# Mutating a Nanobody against an Archaeal Protein

The target was a muconolactone isomerase domain-containing protein from Archaea.

Target sequence: MDFLVLMKLSEEGVGETVEENRNILEKLIIPSIEELEKMEKKNMVRGGFFEGQRSAAFIFSVSSGEELDDILAALPISAVFGMESIPIESIGDALERDRKALESLRKA

Starting nanobody, numbered sequentially along the chain: QVQLQESGGGLVQPGGSLRLSCAASGYNFVDFSMNWVRQAPGEGREWVSGISRRGSRTYYADSVKGRFTIARDNVKNTLYLLMDSLKSDDTAVYYCARGYFNKDGEAFALYWGQGTQVTVSS

Structure prediction before any mutation:
């Protein structure tokens, strides 16, 4: 199953001091990117961070929404990034669905 | 800004039950994992339980497994902790927290509520 995951740095994740921002980067952001890189090497995720801003879009290939939820909860970045997940239907499945819908409308 | 308000604490006998609630506002609750943390008098904070964004995964400290149940209502933006079989060792202030907690006990809980007192005494 494929999911679009949108990640957005929360306002609360911007530190007020150099030390706070260093800790967020060192303890939360970098370890999470390292884990995402491992998953990318296994073809479990693709996407990236938006240039010039702290937001990201990823497509995760997982067995279920529950597996995705577990993976996202285990990322330290989840403390400072809000995460929205959206299930993706393939183009082929969308086409098949709409062809069947058209057929039903023609019988009406 | 993030606001977390706990309620439901009180005085209870050993073996009793309580249900804690946490009202969340000022952020998109459904986008974040949530946790319960407790602090006994003179002690450090102890992570108690966590729940994933959609509630499909729940996590418990060994000290509370089988006795406590974490839940969330993403329509009402509310986090719950159902506590059964309470022991005197469970006496603490319980905090609703948004953050990350690893299995080694390190925590980046960026936001805490004001807490609710749970007292278990005979």

All structures and outcomes described here were predicted by computation, and none was measured.

## 1. Arg53Pro + Phe108Leu

In the binder's CDR2, Arg53 formed a salt bridge with target Asp69 and lay against target Met83, hydrogen-bonding to its backbone. Phe108, in CDR3, rested on the target's helical Lys27 and Leu28.

The double mutant was predicted to bind worse than the starting design, which remained the current lead. No reliable complex emerged. Proline cannot reproduce arginine's charge or hydrogen bonds, a plausible cause, although the mutations were not separated.

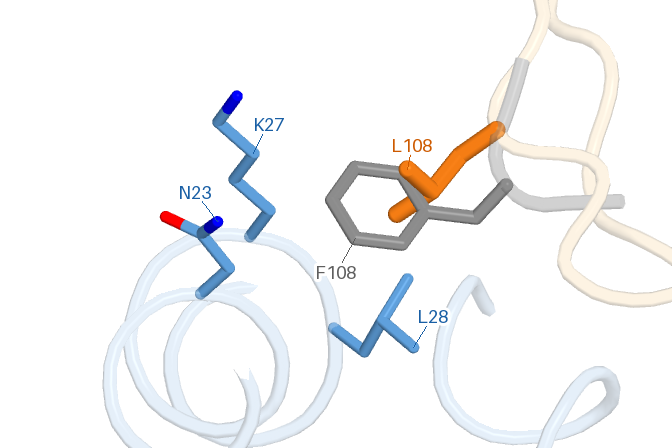
Phe108Leu beside target Lys27 and Leu28, with the old side chain gray, the new one orange and target residues blue. These views use one predicted model apiece and draw its polar contacts as dashes; the text goes by what most predictions agree on, which may be fewer bonds.

## 2. Tyr27Asn + Tyr100Phe

Tyr27 of CDR1 only grazed target Glu12, whereas Tyr100 of CDR3 lay against target Leu75 and Pro76.

With these mutations, recognition of the target was expected to deteriorate, and neither was kept. The mutant could not be placed with confidence, leaving it unclear whether the ring at binder position 27 or the hydroxyl at position 100 was missed more.

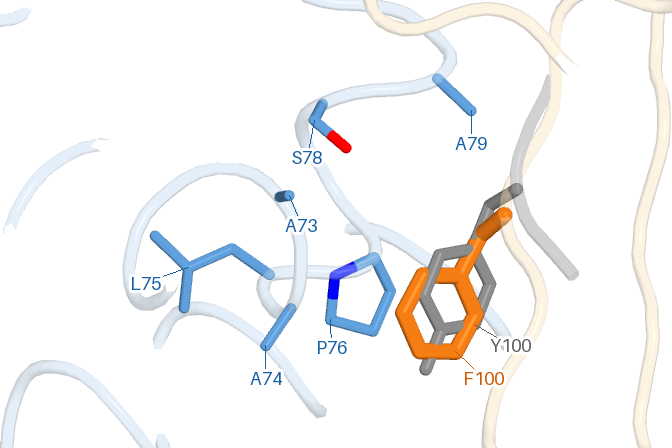
Tyr100Phe near target Leu75 and Pro76.

## 3. Phe108Val

The aromatic ring of binder Phe108 covered target Lys27 and Leu28.

Compared with the current lead, Phe108Val was predicted to enhance affinity, and it was carried forward. Valine made no persistent contact itself. Elsewhere, binder Val2 gained a backbone hydrogen bond to target Glu12, and binder Phe32 reached target Ala79 and Val80. Removing the bulky ring may have let the rest of the nanobody settle more closely.

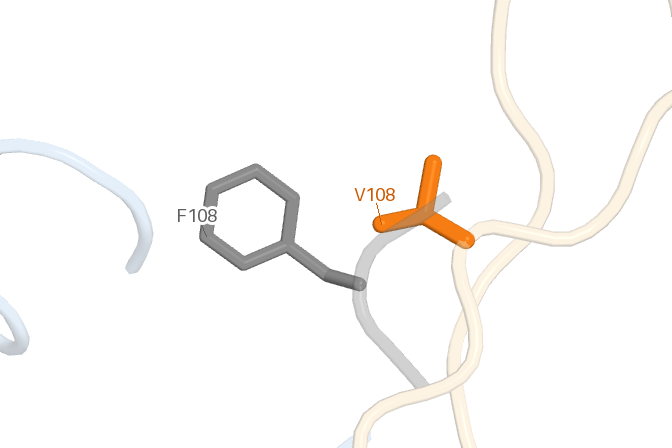
Phe108Val, with the old binder laid onto the new pose and no target residue near enough to draw.

## 4. Asp31Ser + Arg57Thr + Tyr100Gly

Asp31 of CDR1 touched Gly82 and Met83 on a target strand and shared a main-chain hydrogen bond with Met83. Arg57 of CDR2 lay across target Glu66 and Asp70, forming a salt bridge with the latter. Binder Tyr100 contacted target Pro76.

Under the triple mutation, modelled binding was worse, so the current lead stood. Ser31 preserved the main-chain bond, Thr57 merely brushed the acidic helix, and Gly100 made a backbone hydrogen bond to target Ser78. Binder Leu110 shifted from target Ala79 to Val80, and binder Val2 lost its bond to target Glu12. The missing ring or salt bridge could have been responsible.

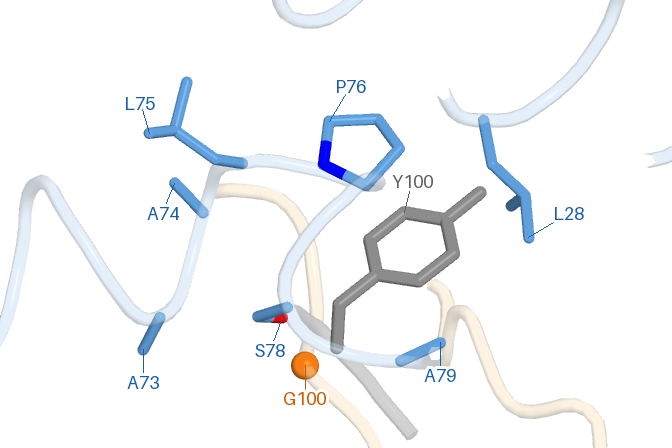
Tyr100Gly among target Leu75, Pro76 and Ser78.

## 5. Arg98Asn + Lys103Arg

Within CDR3, Arg98 formed a salt bridge with target Glu12 and a hydrogen bond to the backbone of target Ala79. Lys103 had no lasting contact.

For predicted binding, this pair was severely detrimental and was discarded. No credible binding mode was found. Suspicion fell mainly on Arg98Asn, since a short, neutral asparagine cannot sustain a salt bridge, while Lys103Arg conserved its charge.

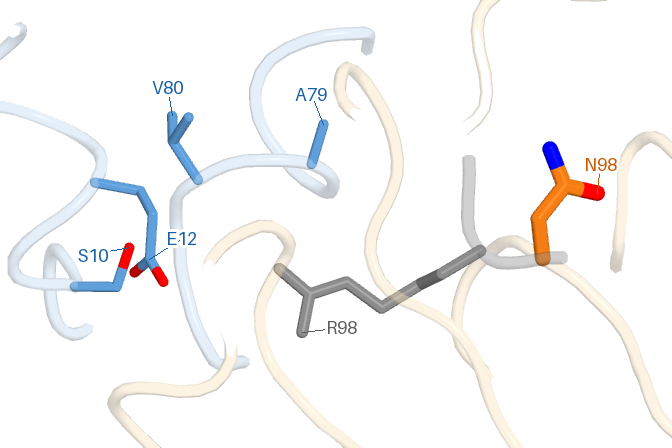
Arg98Asn with target Ser10, Glu12 and Ala79.

## 6. Phe32Tyr

Phe32 of CDR1 nestled against target Ala79, Val80, Phe81 and Gly82, where a helix gives way to a strand.

The Phe32Tyr mutant was predicted to bind less well and was set aside. Tyrosine retained those contacts and added a hydrogen bond to the Gly82 backbone. Binder Arg54 also gained a salt bridge with target Asp69 and a hydrogen bond to the backbone of target Gly65. These gains did not explain the decline, though stripping water from the new hydroxyl may have cost more than its bond repaid.

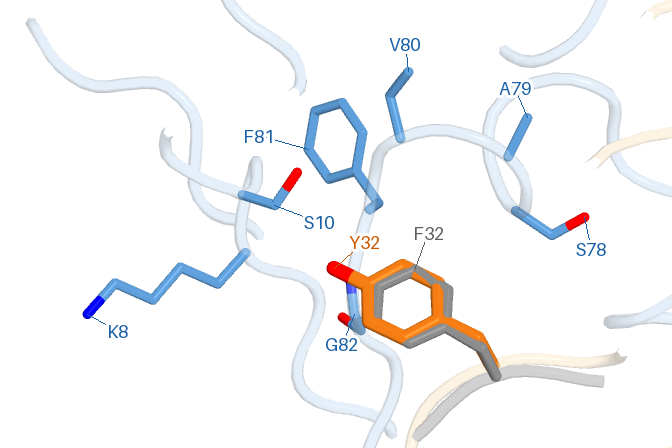
Phe32Tyr against the target segment from Ser78 to Gly82.

## 7. Asp31Ser + Ser33Pro + Arg57Ser

In CDR1, Asp31 adjoined target Gly82 and Met83, while Ser33 scarcely reached target Ala73. Binder Arg57 leaned on target Glu66 and paired its charge with Asp70.

Once these mutations were made, recognition was expected to improve, and the mutant became the current lead. Ser31 kept the main-chain bond to Met83, Pro33 fitted against target Ala73 and Ser78, and Ser57 hydrogen-bonded to Asp70. Binder Arg54 gained packing and a backbone hydrogen bond with target Asp69, and binder Ser56 met target Glu66. Meanwhile, binder Val2 and Phe101 lost backbone hydrogen bonds, and binder Leu110 left target Leu28.

Proline may have filled a gap and stiffened CDR1, but no mutant isolated its contribution. The Arg57 salt bridge was evidently dispensable in this combination.

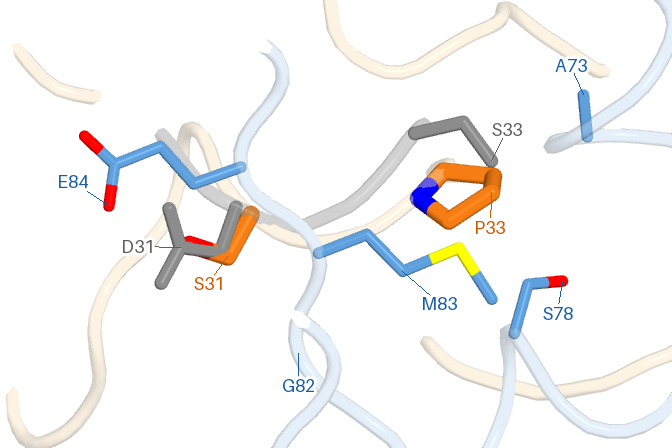
Asp31Ser + Ser33Pro alongside target Ala73, Ser78, Gly82 and Met83.

## 8. Ser52His + Leu110Phe

Ser52 of CDR2 sat against target Asp69 and hydrogen-bonded to it. Leu110 of CDR3 made only glancing contact with target Glu12, Ala79 and Val80.

Relative to the current lead, the pair was predicted to reduce affinity sharply and was dropped. The complex had no dependable geometry. Both mutations introduced rings, so crowding at either site was a reasonable explanation.

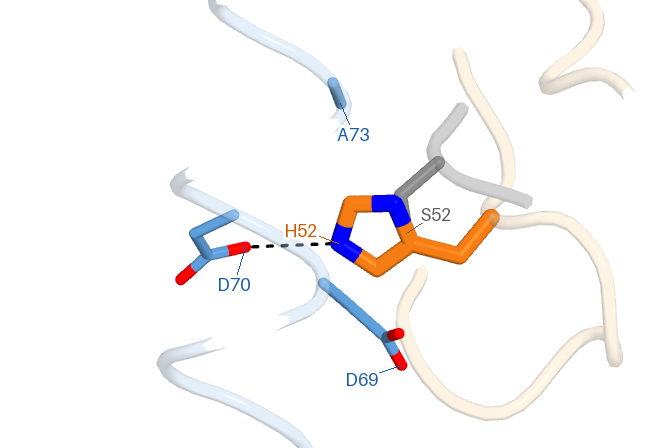
Ser52His near target Asp69, Asp70 and Ala73.

## 9. Tyr59Asp

Tyr59 of CDR2 hydrogen-bonded to Asp70 on the target's acidic helix.

Under Tyr59Asp, computed binding was weaker, and tyrosine was retained. Aspartate found no stable partner, and binder Ser52 lost its packing against target Asp69. The shorter side chain probably could not span the gap, and its negative charge was ill suited to this surface.

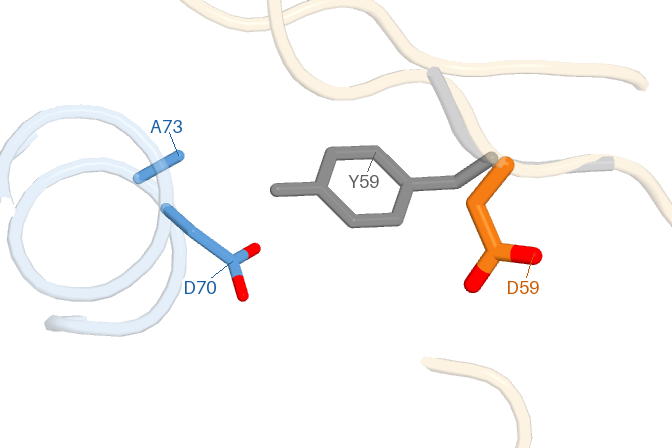
Tyr59Asp with target Asp70 and Ala73.

## 10. Arg53Trp

Binder Arg53 linked the target's helix and strand through a salt bridge with Asp69, packing against Met83, and hydrogen bonds to Ser85 and the Met83 backbone.

As far as predicted binding went, Arg53Trp was detrimental and was not adopted. Tryptophan lay against target Leu72 and Met83 but made none of those polar bonds. Binder Pro33 lost its packing, while binder Arg54 and Ser57 formed new interactions with Asp69. Nonpolar contact apparently could not replace the arginine's network.

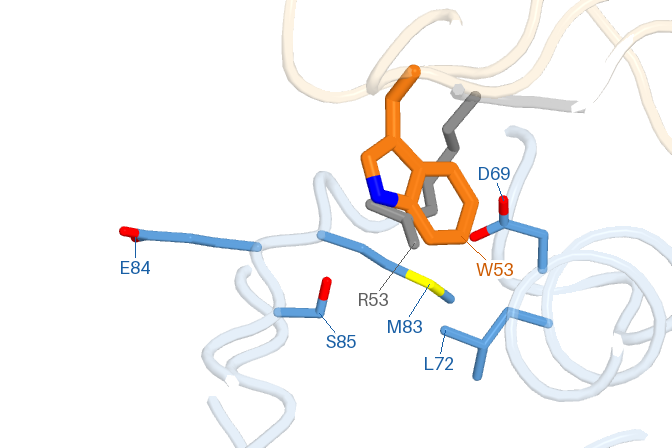
Arg53Trp among target Asp69, Leu72, Met83 and Ser85.

## 11. Arg53Pro + Tyr59Asp + Arg98Trp

Binder Arg53 engaged target Asp69, Met83 and Ser85, and binder Tyr59 bonded to target Asp70. Arg98 of CDR3 held target Ser10, Glu12 and the Ala79 backbone.

This mutant was predicted to bind far worse, leaving the current lead unchanged. Its position on the target was unresolved. Removing both arginines while adding a carboxylate probably spoiled the match with the target's acidic residues, and Tyr59Asp had already been unfavorable alone.

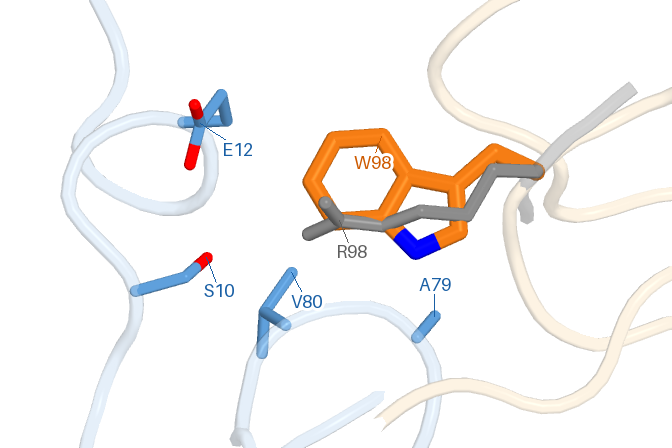
Arg98Trp beside target Ser10, Glu12 and Ala79.

## 12. Phe32Leu

In the current lead, the ring of Phe32 contacted target Ala79, Phe81 and Gly82.

With leucine substituted, recognition was expected to deteriorate greatly, and the mutation was rejected. No convincing complex was obtained. Leucine is also hydrophobic, which suggested that the site depended on the size or flatness of the ring.

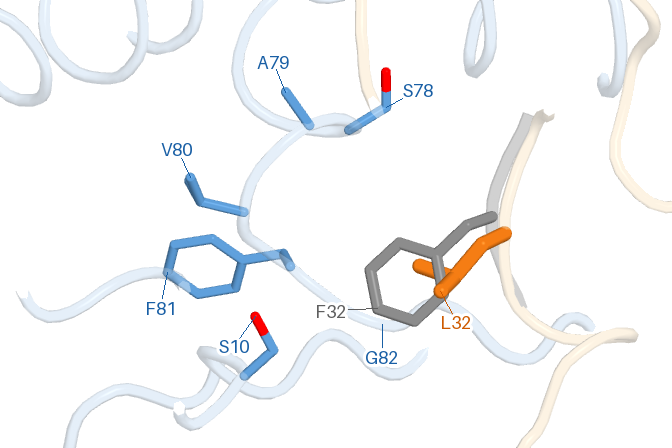
Phe32Leu near target Ala79, Phe81 and Gly82.

## 13. Phe32Met

This mutation exchanged the same binder ring, lying on target Ala79, Phe81 and Gly82, for a flexible thioether.

Compared with the current lead, Phe32Met was predicted to reduce affinity steeply, so phenylalanine stayed. New contacts could not be assigned reliably. Flexibility seemed no substitute for a rigid face over the backbone that a glycine leaves exposed.

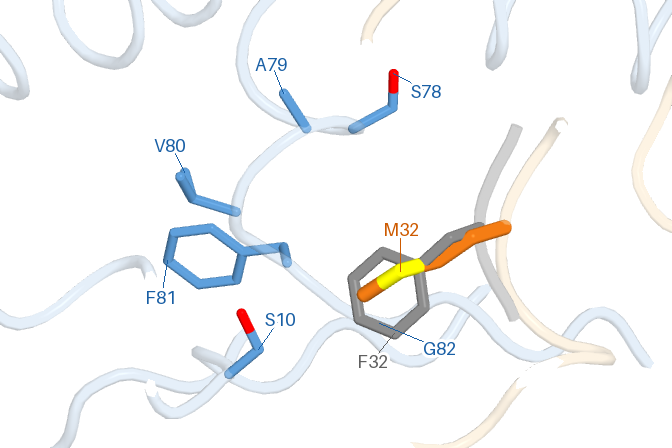
Phe32Met with the target segment from Ser78 to Gly82.

## 14. Phe32Ser + Leu110Met

Binder Phe32 covered target Ala79, Phe81 and Gly82, whereas binder Leu110 skimmed target Glu12, Ala79 and Val80.

Under these mutations, predicted binding was much worse, and neither advanced. The mutant had no well-defined bound arrangement. Given the single mutants at position 32, loss of the ring was the likelier cause.

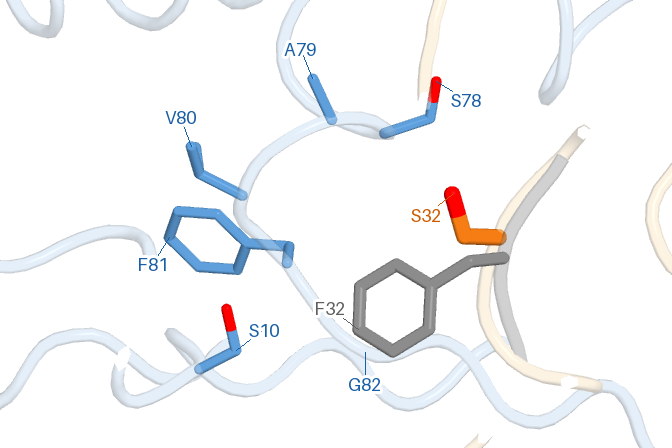
Phe32Ser beside target Ala79, Val80, Phe81 and Gly82.

## 15. Ala109Leu + Leu110Ala

In CDR3, Ala109 had no consistent target contact, and Leu110 lay at the fringe of target Glu12, Ala79 and Val80.

For modelled binding, the exchange was beneficial, and this mutant became the current lead. Leu109 met target Leu28, while Ala110 made no sustained contact. Moving the leucine along the loop probably gave it a better hydrophobic partner, although reduced bulk at position 110 may also have helped.

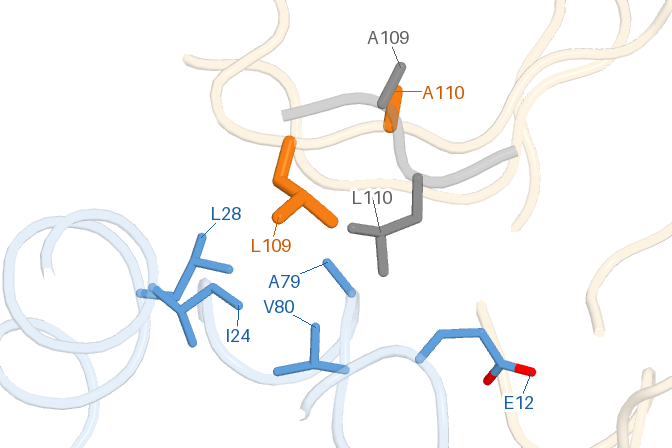
Ala109Leu + Leu110Ala with target Glu12, Ile24, Leu28, Ala79 and Val80.

## 16. Phe32Lys

Binder Phe32 now touched the whole target stretch from Ala79 to Gly82.

The Phe32Lys mutant was predicted to bind far more weakly, and the current lead was kept. No trustworthy placement resulted. Lysine removed the ring and would presumably have brought a charge onto a largely nonpolar patch.

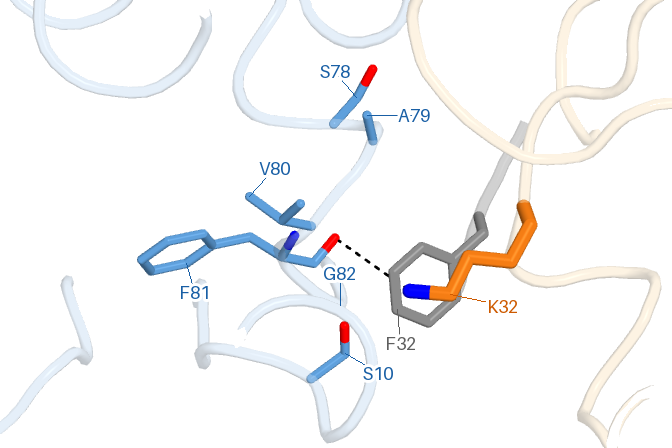
Phe32Lys near target Ala79, Val80, Phe81 and Gly82.

## The final design and the target's preferences

The best design was mutant 15, carrying Asp31Ser + Ser33Pro + Arg57Ser + Phe108Val + Ala109Leu + Leu110Ala. It was predicted to bind far better than the starting nanobody, with a confidently modelled interface.

Final sequence: QVQLQESGGGLVQPGGSLRLSCAASGYNFVSFPMNWVRQAPGEGREWVSGISRRGSSTYYADSVKGRFTIARDNVKNTLYLLMDSLKSDDTAVYYCARGYFNKDGEAVLAYWGQGTQVTVSS

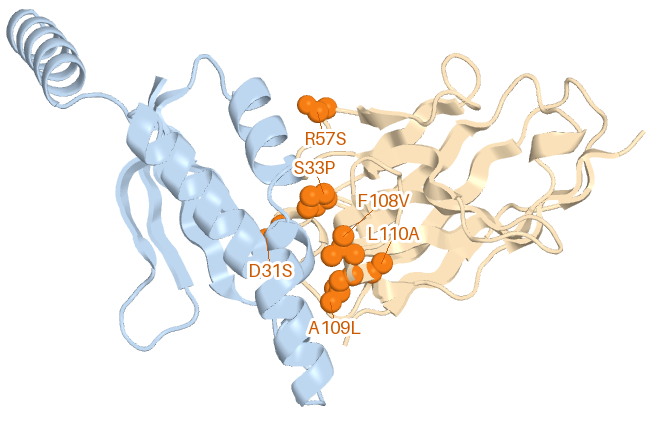
The final complex, with the target pale blue, the binder pale orange and side chains differing from the start as orange spheres.

The predictions most clearly favored phenylalanine at binder position 32, over target Ala79 to Gly82. Tyrosine was poorer, and every nonaromatic replacement tried was far poorer. Nearby, the preferred design kept a main-chain bond from position 31 to target Met83 and set Pro33 against target Ala73 and Ser78.

At the target's acidic residues, the predictions favored binder Arg53 facing Asp69, Tyr59 facing Asp70 and, on the evidence of combined mutations, Arg98 facing Glu12, with small hydroxyl side chains at positions 52 and 57. Near target Leu28, they favored moderate aliphatic groups: binder Val108, which reached target Lys27 and Leu28 in the final complex, and Leu109, accompanied by a small Ala110 and the retained Tyr100. They weighed against replacing Arg53 or Arg98, placing negative charge opposite the acidic helix, and adding rings at binder positions 52 and 110 together.